Client: The target is an autoinducer-binding protein from Hyphomicrobiales.

Target sequence: MSSNKLRDSLNHTIRFIHDLDRARNLKDISTQVLRHLSQIGAEHVIATSIPRLGTTGRQQLSHVLFQDIPQEWISRYSTRGYAFVDPTIRRMMSGTAPFYWNELDPDIKDDPAARRVMEEAGEFNLKTGFSSSLLTLDGQSVAFSLSGRQLSNDPEMRGMLTLIASYAIGRAIALNQEATTSEQGKMVSLSAREREALQWASEGKADWEIGEVMNISEHGADKHLRSVRSKLGASNRTHAVAEAIRRGLIA

Starting nanobody sequence: EVQLVESGGGLVQAGGSLRLSCAASGFSFSEYVMGWYRQAPGKQRVVVASINPDGAALYSNSVKGRFTISRDNAKNTVYLQMNSLKPEDTAVYYCAKPKPGIYQPFSDDAEYWGQGTQVTVSS

Structure prediction before any mutation:
Amino acid sequence: MSSNKLRDSLNHTIRFIHDLDRARNLKDISTQVLRHLSQIGAEHVIATSIPRLGTTGRQQLSHVLFQDIPQEWISRYSTRGYAFVDPTIRRMMSGTAPFYWNELDPDIKDDPAARRVMEEAGEFNLKTGFSSSLLTLDGQSVAFSLSGRQLSNDPEMRGMLTLIASYAIGRAIALNQEATTSEQGKMVSLSAREREALQWASEGKADWEIGEVMNISEHGADKHLRSVRSKLGASNRTHAVAEAIRRGLIA
Amino acid sequence: EVQLVESGGGLVQAGGSLRLSCAASGFSFSEYVMGWYRQAPGKQRVVVASINPDGAALYSNSVKGRFTISRDNAKNTVYLQMNSLKPEDTAVYYCAKPKPGIYQPFSDDAEYWGQGTQVTVSS
């Protein structure tokens, strides 16, 4: 009878929550989600922040909280700008409740660009899926998508999947907060010279000017700043300055 | 070498219109997302509009309904038509090739920037 099915679903959810509480890093989260949901055809998962509808003039950075998605698909999706036409994003940004991807068929039947995104995702075994969006306490929207070749779309599982998404996102946020606190208490190891050179760069000084104020060569100033870029994982000098300010390494 | 060259800026009265152009070279322009950004005095540079290779566009709320981004892939050019201009639109406007990112059509960061063109909207 349906009560046994409900009890089994509840027990799986409780076990998942318990295992998720033990996750030590973001990869553990995606691994646990896929492990517990493999029986229903889950093969891939991603959670990432999306731009808030109605936000103007602010920096909006999308960042991946956790993922297990083929890298070739991520690369194509990003390069081609598929987020502009992705029907799952449009549905999630409208504030609609969680949905299975087959519920999009009426929305995309006359939209060739949207259909192309879904068809190309299918090349990577993302043929079917479930998506949900959640608003965090700090006002960011987080998109959660679970997918596979034949993901079950049992209506009775919708509540369980919604709960799993909520807990997985919440745990990812908590782990990021723990990492941020640990990073603040464990400074990136910038040498005194590197910190000084970066501070002058943040004030708009060129390498030759930095060399003069620090009593080193222009080349020496450049080497310090390249080392800073490497240590902060920054793609350029401006990025390194912004990252260092954000982390409190310079003023 | 990637080059992005903006033109079309200037002084205009409130309620007026301007059209910005950006000539792109050094990459396969037709395959990439492009964006228009602006930096008002004393403020950080922010995205105002972006457009994918197929012409689908997204806008910040502050300009939606007034600005239109478009592209001509045969000319490697991206445009920003700015209508109903307000003094708050006064800024240096930059053409850019945004950094790639999933679910991030409004990135405030870019791989390559143009040199910028000044737009001033007077009362």
């Amino acid at each position: 009878m349906s009560s046994n099915k409900l009890r089994d679903s509840l027990n799986h959810t409780i076990r998942f929550i318990h295992d998720l509480d033990r996750a030590r890093n973001l990869k553990d989260i995606s691994t646990q989600v896929l492990r517990h949901l493999s029986q229903i055809g889950a093969e891939h998962v991603i959670a990432t922040s999306i731009p808030r509808l109605g936000t103007t003039g602010r920096q909006q950075l999308s960042h991946v909280l956790f993922q297990d998605i083929p890298q070739e698909w991520i690369s194509r999706y990003s390069t081609r700008g598929y987020a502009f036409v992705d029907p799952t994003i449009r549905r999630m940004m409208s504030g609609t409740a969680p949905f299975y991807w087959n519920e999009l068929d009426p929305d995309i039947k006359d939209d060739p660009a949207a259909r192309r995104v879904m068809e190309e995702a299918g090349e990577f075994n993302l043929k079917t899926g479930f998506s949900s969006s959640l608003l965090t306490l700090d006002g960011q929207s987080v998109a959660f998508s679970l997918s596979g070749r034949q993901l079950s779309n049992d209506p009775e599982m919708r509540g369980m999947l919604t709960l799993i998404a909520s807990y997985a996102i919440g745990r990812a946020i908590a782990l990021n907060q723990e990492a941020t606190t640990s990073e603040q208490g464990k400074m990136v190891s910038l040498s005194a010279r590197e910190r000084e050179a970066l501070q002058w760069a943040s004030e708009g000084k060129a390498d030759w000017e930095i060399g003069e104020v620090m009593n080193i060569s222009e080349h020496g100033a450049d080497k310090h700043l390249r080392s800073v870029r490497s240590k902060l994982g920054a793609s350029n000098r401006t990025h390194a300055v912004a990252e260092a300010i954000r982390r409190g390494l310079i003023a | 070498e990637v080059q992005l060259v903006e033109s079309g800026g200037g002084l205009v009265q409130a309620g007026g219109s301007l059209r910005l152009s950006c000539a792109a070279s050094g990459f396969s322009f037709s395959e990439y997302v492009m964006g228009w950004y602006r930096q008002a005095p004393g403020k950080q540079r922010v995205v105002v509009a972006s457009i994918n290779p197929d012409g689908a566009a997204l806008y910040s709320n502050s300009v939606k309904g007034r600005f239109t981004i478009s592209r001509d892939n045969a000319k490697n050019t991206v445009y920003l038509q700015m209508n109903s201009l307000k003094p708050e639109d006064t800024a240096v406007y930059y053409c850019a090739k945004p950094k790639p990112g999933i679910y991030q059509p409004f990135s405030d960061d870019a791989e390559y920037w143009g040199q910028g063109t000044q737009v001033t909207v007077s009362s």

Consultant: All structures and effects on binding discussed here are computed predictions, not laboratory measurements.

Client: What do N52F and P53E do in the binder's CDR2?

Consultant: Predicted binding is greatly reduced, so the start remains the working design. Originally, binder N52 hydrogen-bonds to the backbone of target G81 and rests against target F84, while binder P53 meets target R80. The mutant cannot be placed reliably, so its contacts are unknown, and neither mutation can be blamed alone.

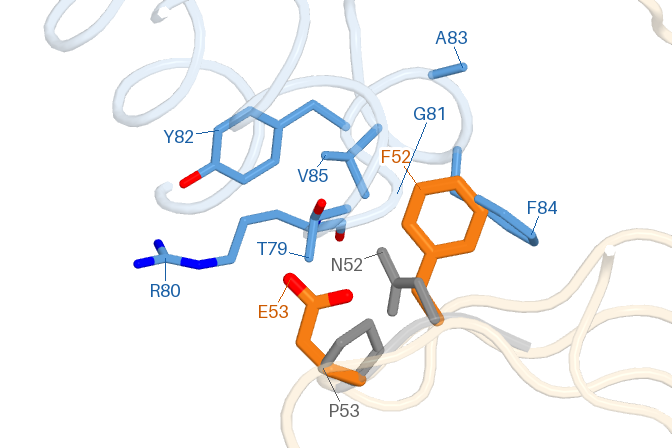
N52F and P53E are overlaid on the earlier pose near target R80, G81 and F84, with old side chains gray, new ones orange and target residues blue. Only one of the repeated predictions is pictured each time, with dashes for its possible hydrogen bonds; some don't hold up in repeat predictions, and the text doesn't count them.

Client: How about S50Y in CDR2 with P100K in CDR3?

Consultant: That design ranks worse and is dropped. Binder Y50 keeps the serine's contact with target F84 and adds target L53, while K100 loses the proline's faint touch on target S78. Binder N52 loses its hydrogen bond, and binder A56 and I102 leave target F84 and I46, respectively. The larger ring may displace its neighbors.

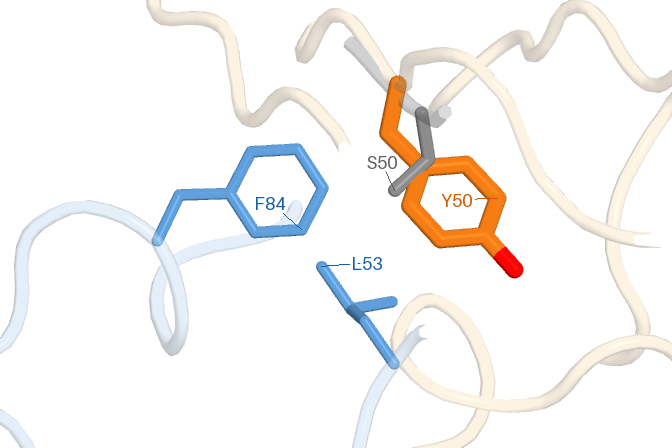
Binder S50Y is shown with target L53 and F84.

Client: And Q104S in CDR3?

Consultant: Predicted binding is essentially unchanged, and Q104 stays. Either side chain lies against target S62, while binder I102 trades target Y77 for V64.

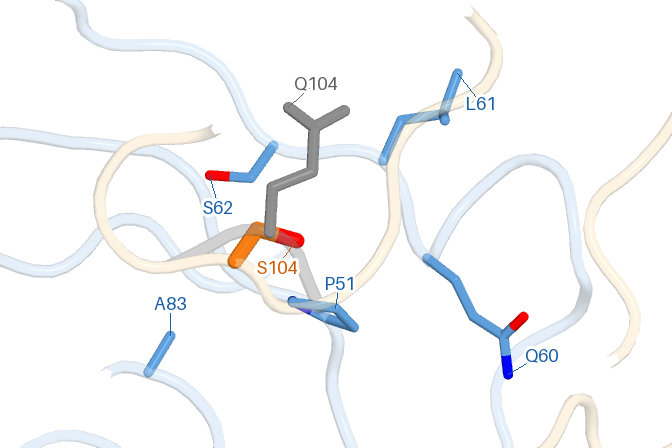
Binder Q104S appears near target P51, Q60 and S62.

Client: What happens with E31D in CDR1 and I102Y in CDR3?

Consultant: This is a better predicted binder and becomes the working design. Binder Y102 keeps the isoleucine's contacts with target I46, I74 and Y77, adds I69 and W73, and hydrogen-bonds to W73. Binder Y103 also gains target M92 and a hydrogen bond to target S145. Binder position 31 only grazes target T79, and now R80 too. Tyrosine plausibly suits this hydrophobic, aromatic patch by offering both a ring and a hydroxyl, though its effect is not isolated.

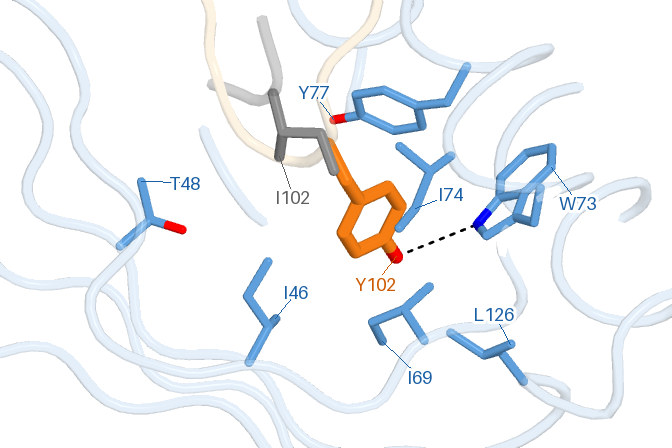
Binder I102Y is shown among target I46, W73, I74 and Y77.

Client: What about P100Q and E111D, both in CDR3?

Consultant: Predicted binding is improved, and both are carried forward. Binder position 100 touches target S78 before and after, and position 111 has no stable contact either way. The contacts do not explain the gain.

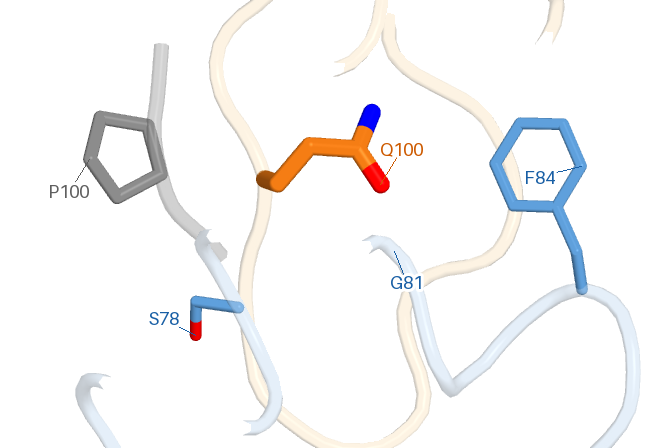
Binder P100Q is shown near target S78, with the old binder overlaid on the new pose.

Client: How does F29S in CDR1 fare?

Consultant: It ranks better and joins the working design. Neither residue makes lasting contact with the target, so any explanation, such as an altered loop shape, is conjecture.

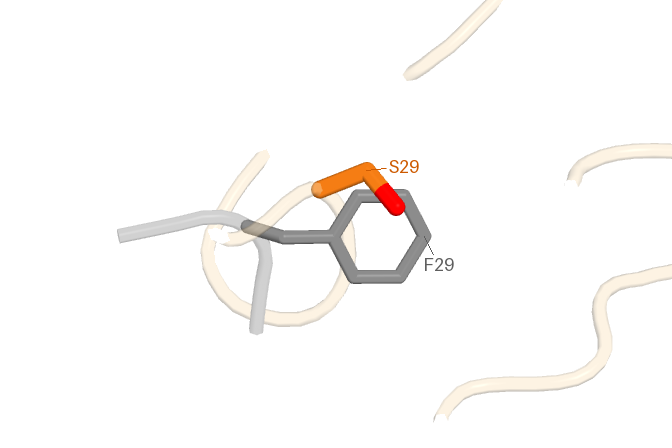
Binder F29S is shown with no target residue close enough to draw.

Client: What does Y102K do in CDR3?

Consultant: It gives a far poorer predicted binder, so Y102 stays. The tyrosine sits against target I46, W73 and Y77 and hydrogen-bonds to W73, whereas the lysine design has no dependable placement. A flexible, charged side chain probably suits this largely nonpolar patch badly.

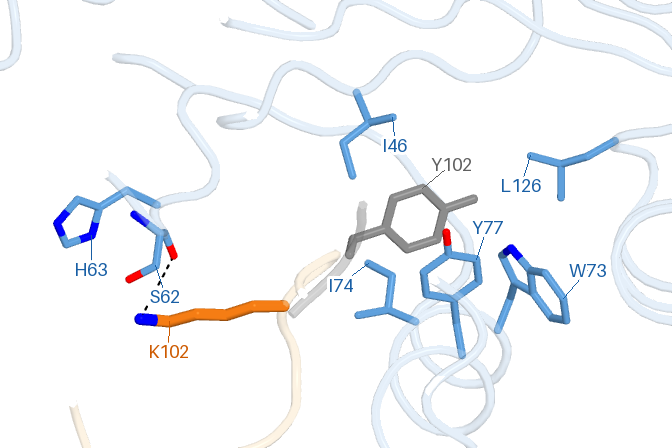
Binder Y102K appears with target I46, W73 and Y77.

Client: And Y102E together with P105L, also in CDR3?

Consultant: The pair ranks far worse and is discarded. It replaces both the tyrosine and the proline that rests on target P51 and A83, and no trustworthy arrangement emerges. This fits the idea that charge is unwelcome at binder position 102, although P105L may contribute.

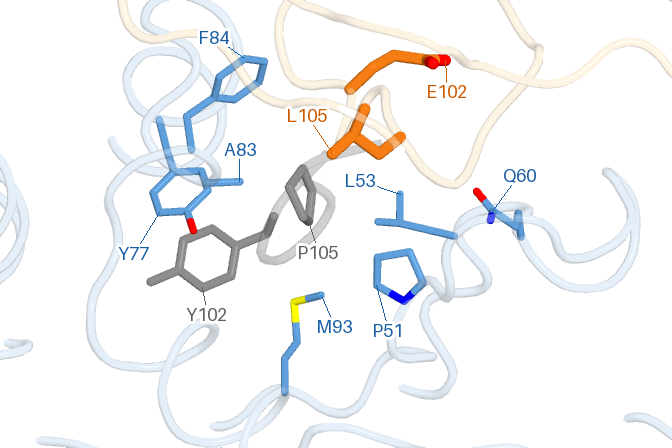
Binder Y102E and P105L are overlaid on the earlier pose near target P51, Y77 and A83.

Client: What comes of D54E in CDR2 with G101E in CDR3?

Consultant: Predicted binding is reduced, and neither is kept. Binder D54 forms salt bridges with target R80 and R116, but the longer glutamate retains only R116. Binder G101 skims target Y77, S78 and A83, while E101 meets target H63. Binder Y103 also loses target T88. Either the missing salt bridge or a disturbed CDR3 could be responsible.

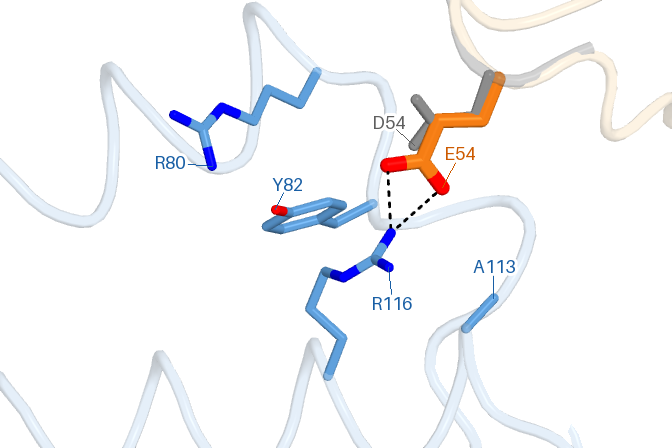
Binder D54E is shown with target R80 and R116.

Client: How about A56F in CDR2 with P105M in CDR3?

Consultant: That is a much poorer predicted binder, so the working design stands. Binder F56 keeps target F84 and adds V85 and A113, while M105 keeps target A83 and swaps P51 for F84. Binder G101 and Y103 gain hydrogen bonds to target S78 and T48, respectively. However, binder Y102 loses its packing and hydrogen bond with target W73 while gaining T48, and binder N52 no longer packs against target G81. The new contacts apparently cannot make up for those lost.

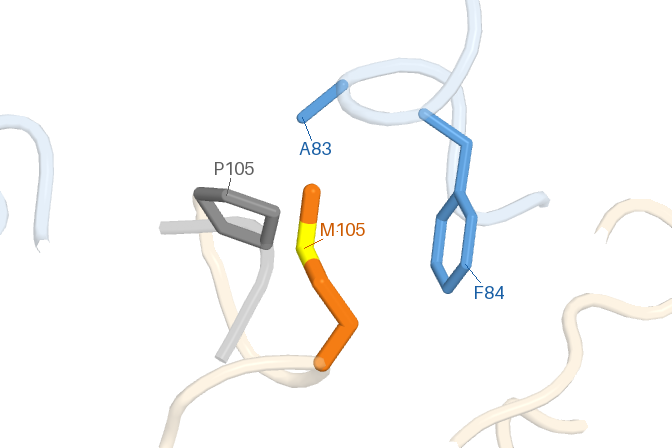
Binder P105M is shown by target A83 and F84, with the old binder overlaid on the new pose.

Client: What if D31E restores the original CDR1 glutamate?

Consultant: It ranks about the same, and D31 remains. Both acids only brush target T79, though binder F106 loses target L53. This suggests that I102Y drives the earlier gain it shares with E31D.

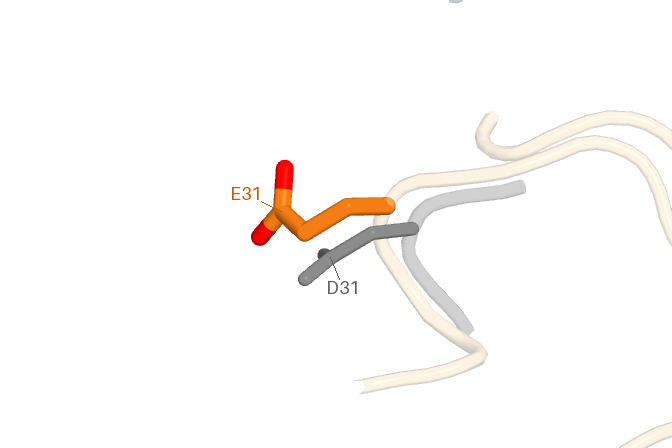
Binder D31E is shown with no target residue near enough to draw.

Client: And I51V in CDR2?

Consultant: Predicted binding holds about level, so I51 is retained. Both residues make only marginal contact with target F84, which may be why trimming a carbon matters little.

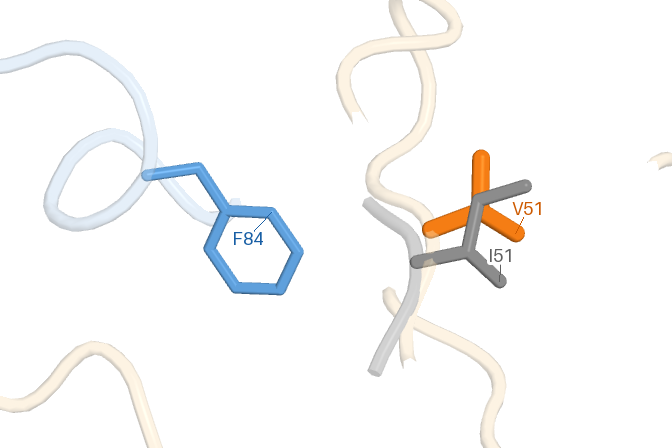
Binder I51V appears beside target F84.

Client: What is the effect of Y103N in CDR3?

Consultant: The design ranks worse and is set aside. Binder Y103 reaches target T48, T88, I89, M92, A143 and S145, hydrogen-bonding to S145. Asparagine manages only a hydrogen bond to target T48 and contact with I89, and binder Q104 loses its bond to the backbone of target S49. The short amide probably leaves this pocket underfilled.

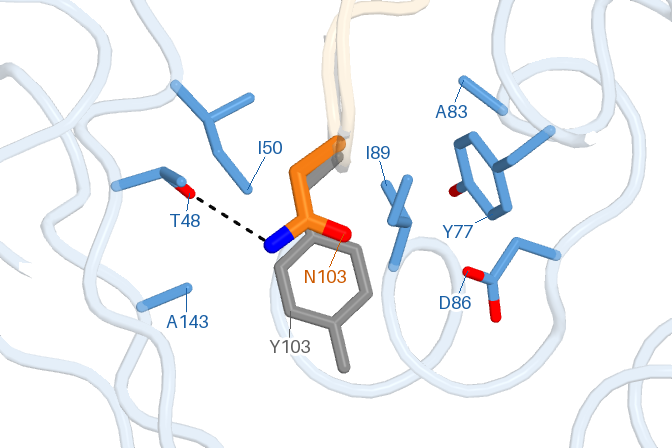
Binder Y103N is shown among target T48, I89 and A143.

Client: What about I51P and A56V in CDR2?

Consultant: Predicted binding falls sharply, and both are rejected. Beforehand, binder A56 lies against target F84 and binder I51 hardly reaches it; afterward, the placement is too uncertain to read. Proline may distort the backbone, or valine may crowd the ring, but their effects cannot be separated.

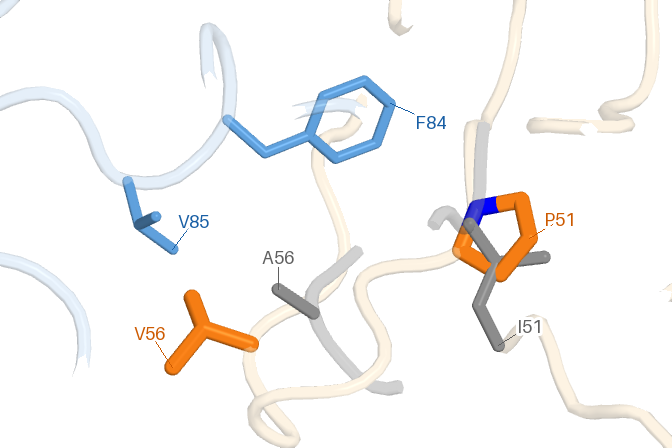
Binder A56V and I51P are overlaid on the earlier pose beside target F84 and V85.

Client: How does P53L in CDR2 do?

Consultant: It ranks far worse, so P53 stays. Leucine still contacts target R80, but binder N52 stops packing against target G81. That small change hardly explains so large a drop, though proline's rigidity may hold this turn in shape.

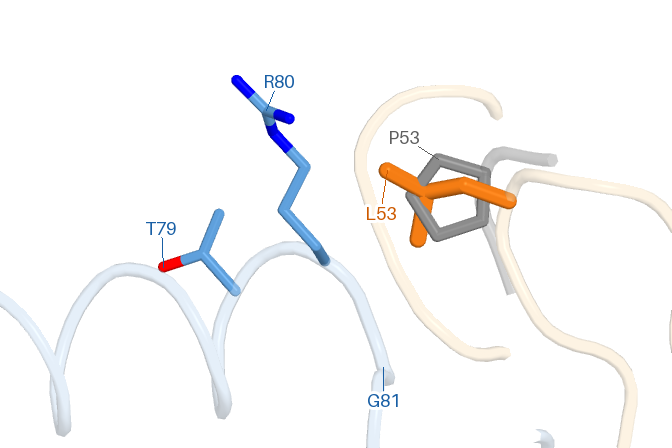
Binder P53L appears with target T79, R80 and G81.

Client: And P98V with Q100P in CDR3?

Consultant: The result is a far poorer predicted binder and is not adopted. Binder Q100 touches target S78 and hydrogen-bonds to it through its own backbone, and proline loses both interactions. Binder position 98 has no consistent contact either way. Although binder P105 gains target F84, binder Y103 loses packing with target T88 and S145, and binder Q104 loses its bond to target S49. Moving a proline plausibly reshapes the loop.

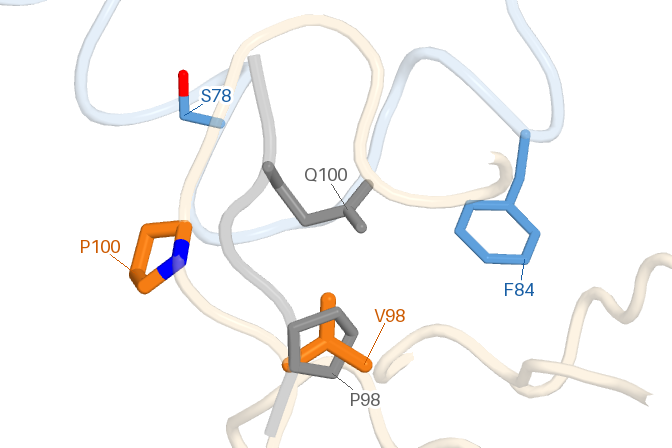
Binder Q100P and P98V are shown with target S78 and F84.

Client: Which design comes out best overall?

Consultant: The working design carrying F29S, E31D, P100Q, I102Y and E111D. It is a far better predicted binder than the start, and its interface is modelled with confidence.

Final sequence: EVQLVESGGGLVQAGGSLRLSCAASGFSSSDYVMGWYRQAPGKQRVVVASINPDGAALYSNSVKGRFTISRDNAKNTVYLQMNSLKPEDTAVYYCAKPKQGYYQPFSDDADYWGQGTQVTVSS

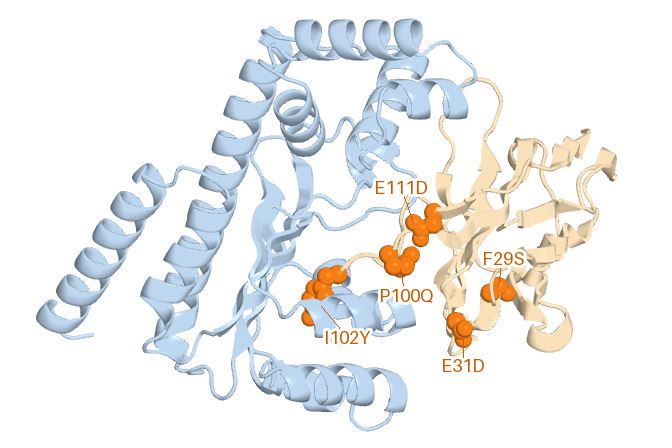
The final complex shows the target in pale blue and the binder in pale orange, with side chains that differ from the start as orange spheres.

Client: What does this target want from a binder?

Consultant: The predictions favor two tyrosines in the binder's CDR3, each combining broad packing with a hydrogen bond. Y102 meets target I46, W73 and Y77, while Y103 occupies the pocket around target I89, M92 and S145. Nearby, binder Q100 holds target S78, and binder P105 rests on target P51 and A83.

In CDR2, they favor compact S50 and A56 around target F84, N52 bonding to the backbone of target G81, a rigid P53, and the short acid D54 between target R80 and R116. Serine is preferred to phenylalanine at binder position 29, for reasons the contacts do not reveal, and conservative swaps at 31 and 51 are tolerated.

For predicted binding, avoid charge at binder position 102, a small polar residue at 103, and replacing P53. Bulk at 50 or 56 and moving CDR3 prolines also look unfavorable, though that evidence comes only from paired mutations.